A methionine on one helix of the target, a glutaredoxin from Mycobacteriaceae, lay surrounded by side chains from the first and third helices of a 94-residue minibinder. All structures and binding outcomes here were predicted by computation, and none was measured in an assay.

Target sequence: MITAMLYMQPGCIESVSAAAVLAEHRVPFLTQDVRTSEDAAVEVVDWYRTDRPDDVPATPVVVLLGGEVCFGAMQLHAHLSGLGEMTEAVAA

Starting binder: NRLARRRRLMKKKKEFEGMADFLARMIKLAAEMMEAQGIEDKDKIDELESIANRLESLMEAYEAAGDDEDRIAELINEAERINADLMALLNALA

Predicted structure:
């Protein structure tokens, strides 16, 4: 079951890194290439205008099934790693 | 309330720790790419070393920050700046 949408530019190292982060955390995803899909490019801009209005819109952007939006591979990794550690914190 | 503040603090600390882990992995990747390409470009080598030193300093500051939520937020912002410089370096290596 697909649980993430990755807005990316193929060949961009951070976009490739976001795909690798999703794969490492075993999150099934679809990709949207913002260079070939104008709708995808508009959606990236819209996400930035909503959540990061002071930043220049950029890829990658990852939208997760639960509604969380991650801007960049570092934020994505931090988010997914935090979900796993939530189980450890409860156990302690 | 105190419980809600504690949860926000722990969430922020876990966010920083995930960011630092990502940066460490990407610094290692950059070093491996330079070695594989036989890079002798002193400017790129110095830039990677500078980035690694900034991350080390950031992690030391994080340990010193303890539960200071405002300080941790500043460190998260610095992690974003380190990430931007590292991604620019990685793109230049690709």
């Amino acid at each position: 079951m697909i649980t993430a949408m990755l807005y990316m530019q193929p060949g961009c190292i951070e976009s490739v890194s976001a795909a690798a982060v999703l794969a490492e955390h075993r999150v099934p995803f679809l990709t949207q290439d913002v260079r070939t899909s104008e709708d995808a490019a508009v959606e990236v801009v819209d996400w930035y205008r909503t959540d990061r209005p002071d930043d220049v819109p950029a890829t990658p952007v990852v939208v997760l099934l639960g509604g969380e939006v991650c801007f960049g591979a570092m934020q994505l990794h931090a988010h997914l790693s935090g979900l796993g550690e939530m189980t450890e914190a409860v156990a302690a | 309330n105190r419980l809600a503040r504690r949860r926000r603090l722990m969430k922020k600390k876990k966010e920083f720790e995930g960011m630092a882990d990502f940066l460490a992995r990407m610094i290692k990747l950059a070093a491996e790419m330079m070695e594989a390409q036989g890079i002798e470009d002193k400017d790129k080598i110095d830039e990677l070393e500078s980035i690694a030193n900034r991350l080390e300093s950031l992690m030391e500051a994080y340990e010193a920050a303890g539960d200071d939520e405002d300080r941790i937020a500043e460190l998260i912002n610095e992690a974003e700046r380190i990430n931007a410089d590292l991604m620019a370096l990685l793109n230049a290596l690709a």

That methionine was Met74, ringed by binder Met19, Phe22, Leu23, Ala79, Glu80 and Asn83. Each mutant was built on the baseline, meaning the best design so far, and compared with it. All swaps were in the binder.

The first mutant changed Asn83 to Tyr in helix 3, where the asparagine rested against target Met74. It was far inferior by the score and was dropped. No reliable pose emerged, possibly because an aromatic ring could not fit beside the methionine.

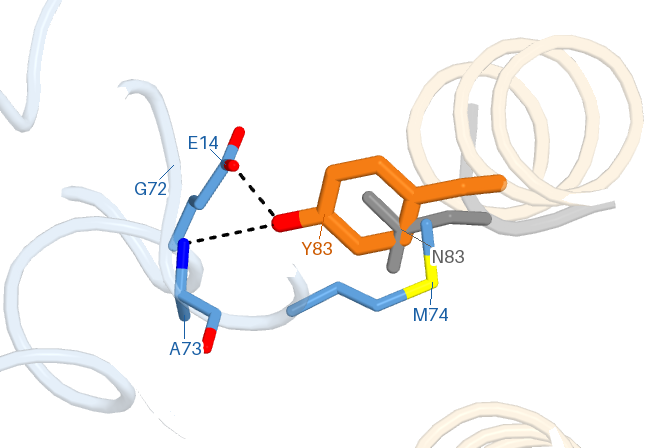
Asn83 to Tyr, with the old side chain gray, the new one orange, and target Glu14, Gly72, Ala73 and Met74 blue. Only one of the repeated predictions is pictured each time, with dashes for its possible hydrogen bonds; only those that persist from model to model count as bonds in the text.

Glu15 to Lys reversed the charge of a helix 1 residue that only grazed target Ala78. By the score it was inferior, and the starting design remained the baseline. The mutant could not be placed with confidence, which so light an original contact did not explain.

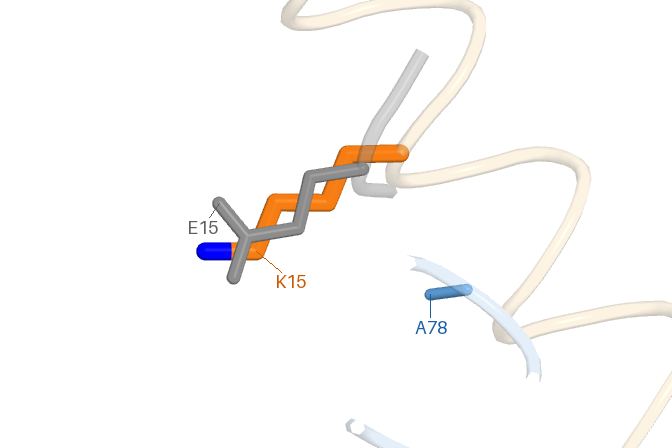
Glu15 to Lys beside target Ala78.

The next mutant paired Lys14 to Ala with Ala94 to Gln. Lys14, in helix 1, lay against target Glu85, while Ala94, in the terminal loop, had no lasting contact. The pair was superior by the score and became the baseline. Ala14 only brushed target Gly82 and Glu85, and Gln94 hydrogen-bonded to the backbone of target Gly11. The longer amide side chain may have anchored the binder's end, but the two swaps were not tested separately.

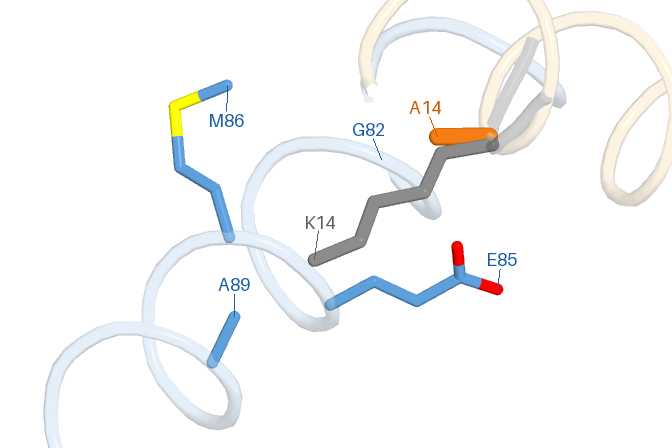
Lys14 to Ala with target Gly82, Glu85, Met86 and Ala89.

Phe22 to Val replaced a helix 1 ring that lay across target Ala73, Met74 and His77. The mutant proved far inferior by the score, so Phe22 stayed. There was no trustworthy pose, and valine was probably too short to cover the same surface.

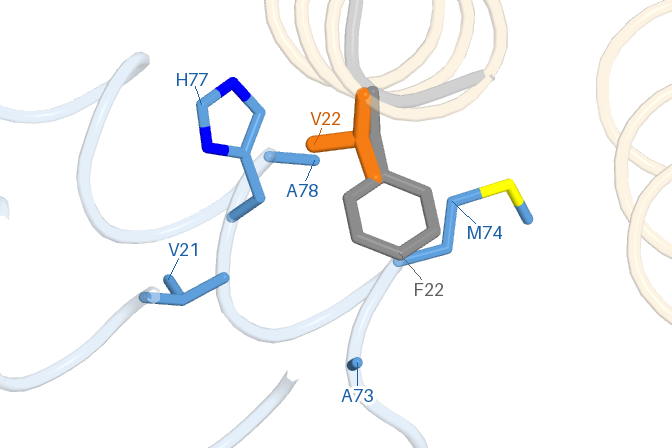
Phe22 to Val, overlaid on the earlier pose, with target Val21, Ala73, Met74, His77 and Ala78.

Gln94 to Glu altered the terminal residue that bonded to the backbone of target Gly11. This was inferior by the score and was set aside. Glu94 held no steady contact, and a baseline hydrogen bond between binder Glu80 and target Gln75 also disappeared. Glutamate has glutamine's shape but lacks its hydrogen bond donor, which the target backbone may have required.

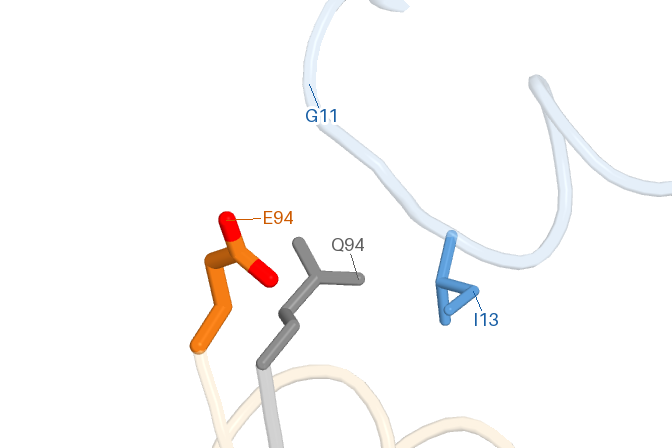
Gln94 to Glu near target Gly11 and Ile13.

In helix 3, Met87 to Asn shortened a side chain packed against target Glu14. By the score the result was far inferior, and the baseline held. Asn87 still touched Glu14 and added a hydrogen bond to it, while binder Glu80 lost its bond to target Gln75. The new polar contact apparently could not replace methionine's long nonpolar surface.

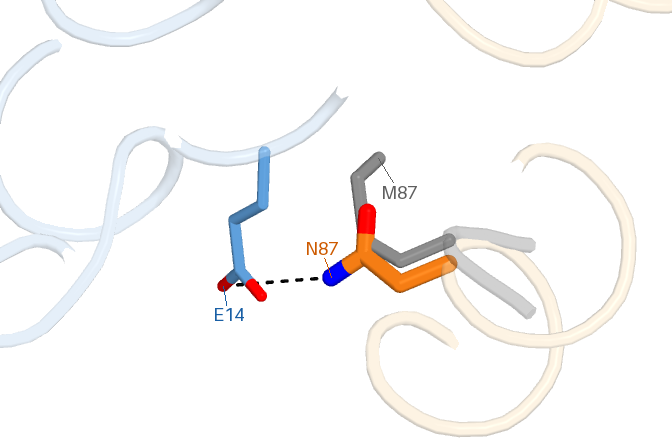
Met87 to Asn against target Glu14.

Glu15 to Gln and Glu80 to Asp came together. Glu15 skimmed target Ala78, while Glu80, in helix 3, leaned on target Met74 and bonded to Gln75. The double mutant was inferior by the score, and neither swap was kept. Gln15 retained the faint contact, but Asp80 lost the bond and scarcely reached Met74. Aspartate's shorter reach was a plausible cause, though its effect was not isolated.

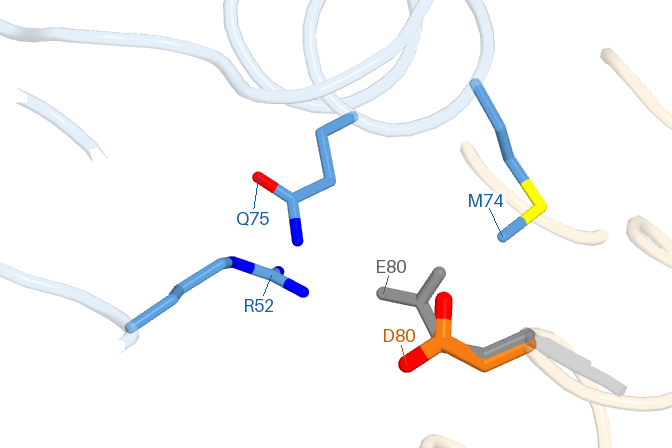
Glu80 to Asp with target Arg52, Met74 and Gln75.

Ala14 to Glu changed the helix 1 residue in light contact with target Gly82 and Glu85. It came out inferior by the score, leaving alanine in place. The new carboxylate sat near that of target Glu85, so repulsion was a likely cost. Binder Glu80 again lost its bond to target Gln75.

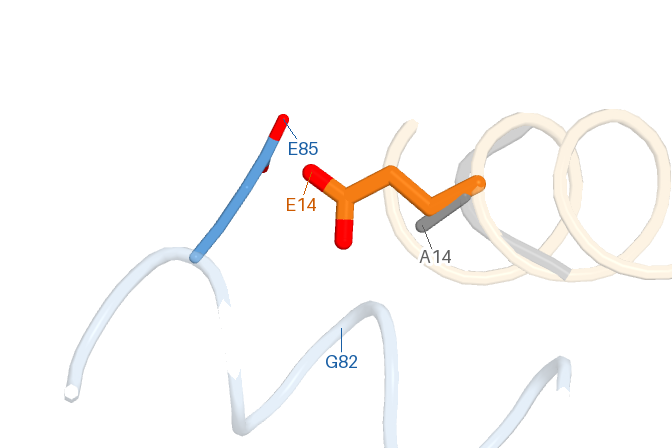
Ala14 to Glu near target Gly82 and Glu85.

Asn83 to Met revisited the helix 3 position adjoining target Met74. Far inferior by the score, it was discarded. As with tyrosine, no dependable pose was found. Both replacements were larger and lacked the amide, suggesting that space was tight or that the amide itself mattered.

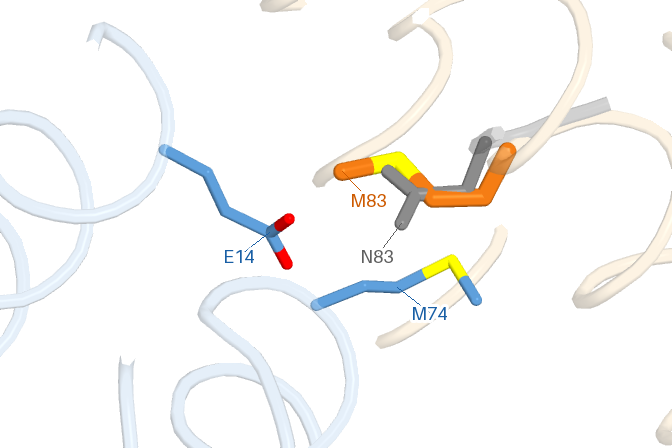
Asn83 to Met with target Glu14 and Met74.

Leu23 to Ala trimmed a helix 1 side chain that also pressed on target Met74. This mutant was far inferior by the score, and leucine was retained. Its placement on the target was uncertain, probably because the swap removed part of the hydrophobic wall around the methionine.

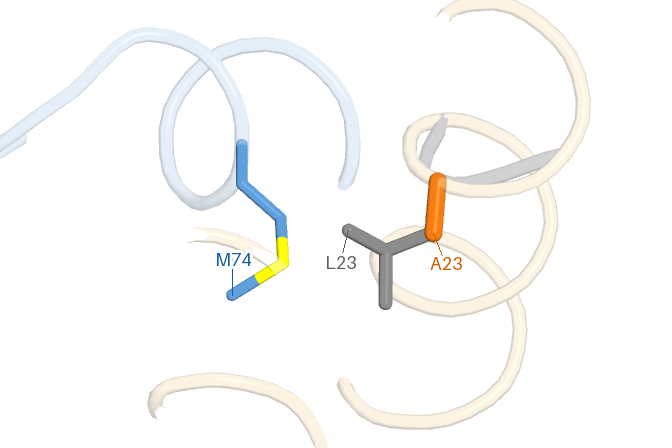
Leu23 to Ala, overlaid on the earlier pose, beside target Met74.

Met87 to Lys put a positive charge where methionine lay on target Glu14. The score marked it as far inferior, so Met87 remained. Lys87 both packed against Glu14 and formed a salt bridge with it. Together with the asparagine mutant, this suggested that nonpolar character mattered more here than pairing with the acid, perhaps because polar groups are costly to remove from water.

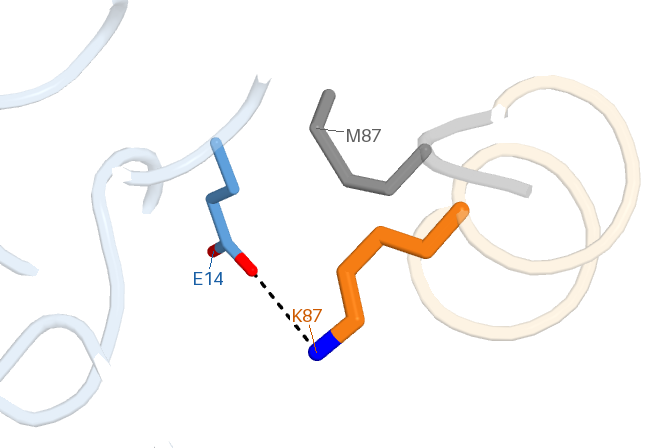
Met87 to Lys against target Glu14.

Asn91 to Ala removed a helix 3 amide that hydrogen-bonded to the backbone of target Ile13. It was inferior by the score and went no further. Ala91 made only glancing contact with Ile13, and the missing bond was the likely reason.

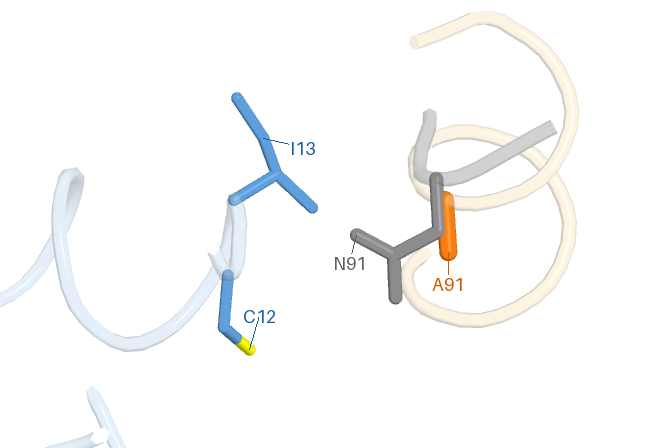
Asn91 to Ala near target Cys12 and Ile13.

Met10 to Tyr changed a helix 1 residue with no persistent target contact. Mutant and baseline were about level by the score, and the baseline stood. Tyr10 found no stable partner either. The bond from binder Glu80 to target Gln75 vanished here too, so its loss alone probably did not explain the earlier setbacks.

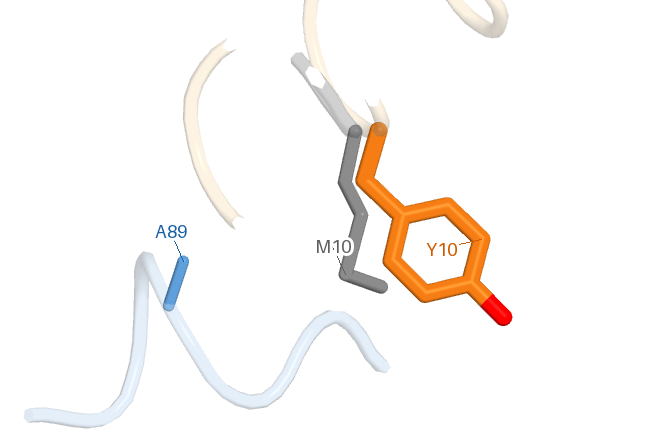
Met10 to Tyr with target Ala89.

Lys28 to Glu reversed a charge at another helix 1 position without a steady target partner. By the score it was superior, and it entered the baseline. Glu28 made no steady contact either, so the contacts left the gain unexplained.

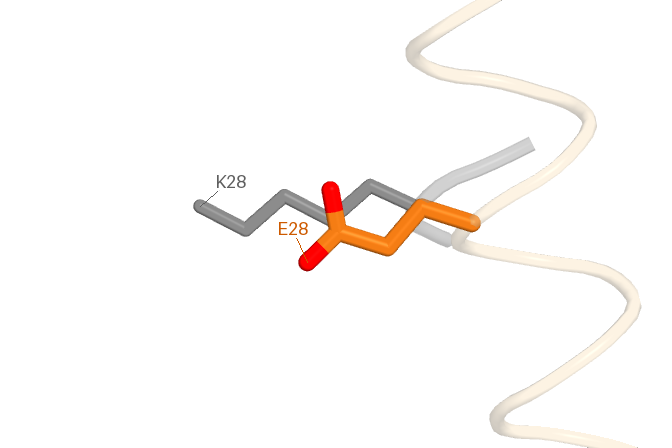
Lys28 to Glu, with no target residue close enough to be drawn.

Leu90 to Ile moved the branch point of a helix 3 side chain resting on target Ile13. The swap was far inferior by the score and was not kept. Ile90 still met Ile13, but binder Met33 no longer packed against that target residue. Branching nearer the backbone may have disturbed the fit of this hydrophobic cluster.

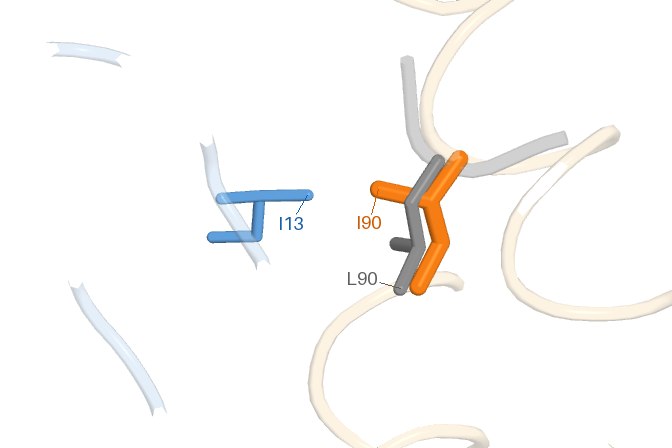
Leu90 to Ile against target Ile13.

Met19 to Ala shortened a helix 1 residue in contact with target Met74. This mutant was superior by the score and became the baseline. Ala19 still reached Met74. Binder Met10 and Ala14 now packed against target Glu85, binder Lys11 met target Gly82, and binder Glu17 no longer sat close to the like charge of Glu85. Less bulk may have let helix 1 settle more evenly along the target.

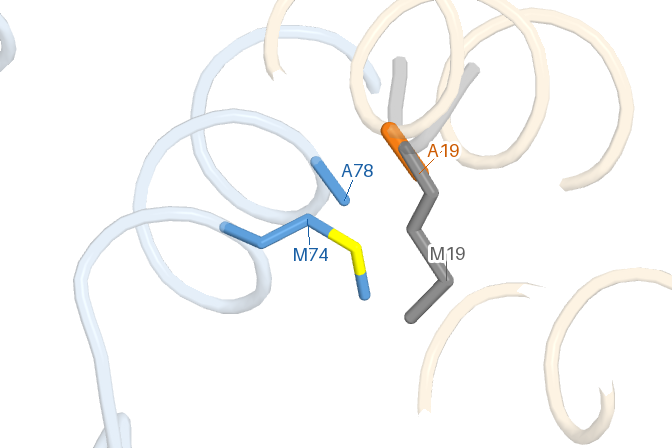
Met19 to Ala with target Met74 and Ala78.

That mutant was the best design overall, carrying Lys14 to Ala, Met19 to Ala, Lys28 to Glu and Ala94 to Gln. It was far superior to the start by the score, and its interface was predicted with confidence.

Final binder: NRLARRRRLMKKKAEFEGAADFLARMIELAAEMMEAQGIEDKDKIDELESIANRLESLMEAYEAAGDDEDRIAELINEAERINADLMALLNALQ

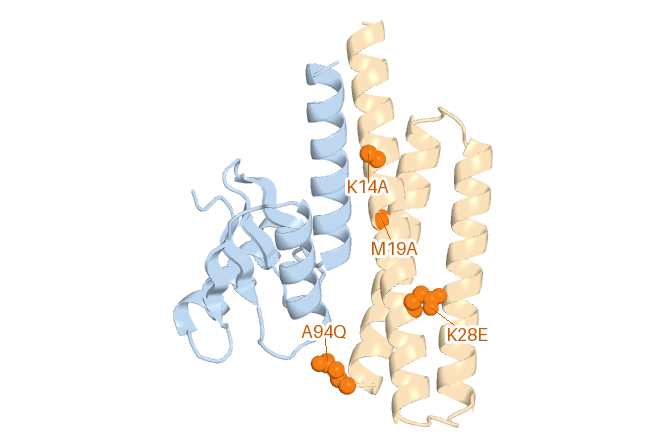
The whole final complex, with the target pale blue, the binder pale orange, and side chains that differ from the start as orange spheres.

The predictions favored, above all, well-fitted packing at two patches of the target. Around target Met74, they preferred large hydrophobic side chains at binder Phe22 and Leu23, a small one at position 19, and the compact amide of Asn83. Binder Glu80 lined this patch and reached target Gln75, though it was never swapped alone. Nearby, binder Asp21 hydrogen-bonded to target His77 and binder Arg25 formed a salt bridge with target Glu24, both untested.

At target Ile13 and Glu14, the predictions favored nonpolar Leu90 and Met87 in the binder, followed by amides at 91 and 94. Gln94 bonded to the target backbone in the final model, although the earlier bond from Asn91 was no longer among its contacts. Facing target Glu85, alanine at binder position 14 was preferred to an acid.

The swaps to avoid, for predicted binding, were shrinking Phe22 or Leu23, enlarging Asn83, placing isoleucine at 90 or lysine at 15, and making position 87 polar, even when that added a hydrogen bond or a salt bridge.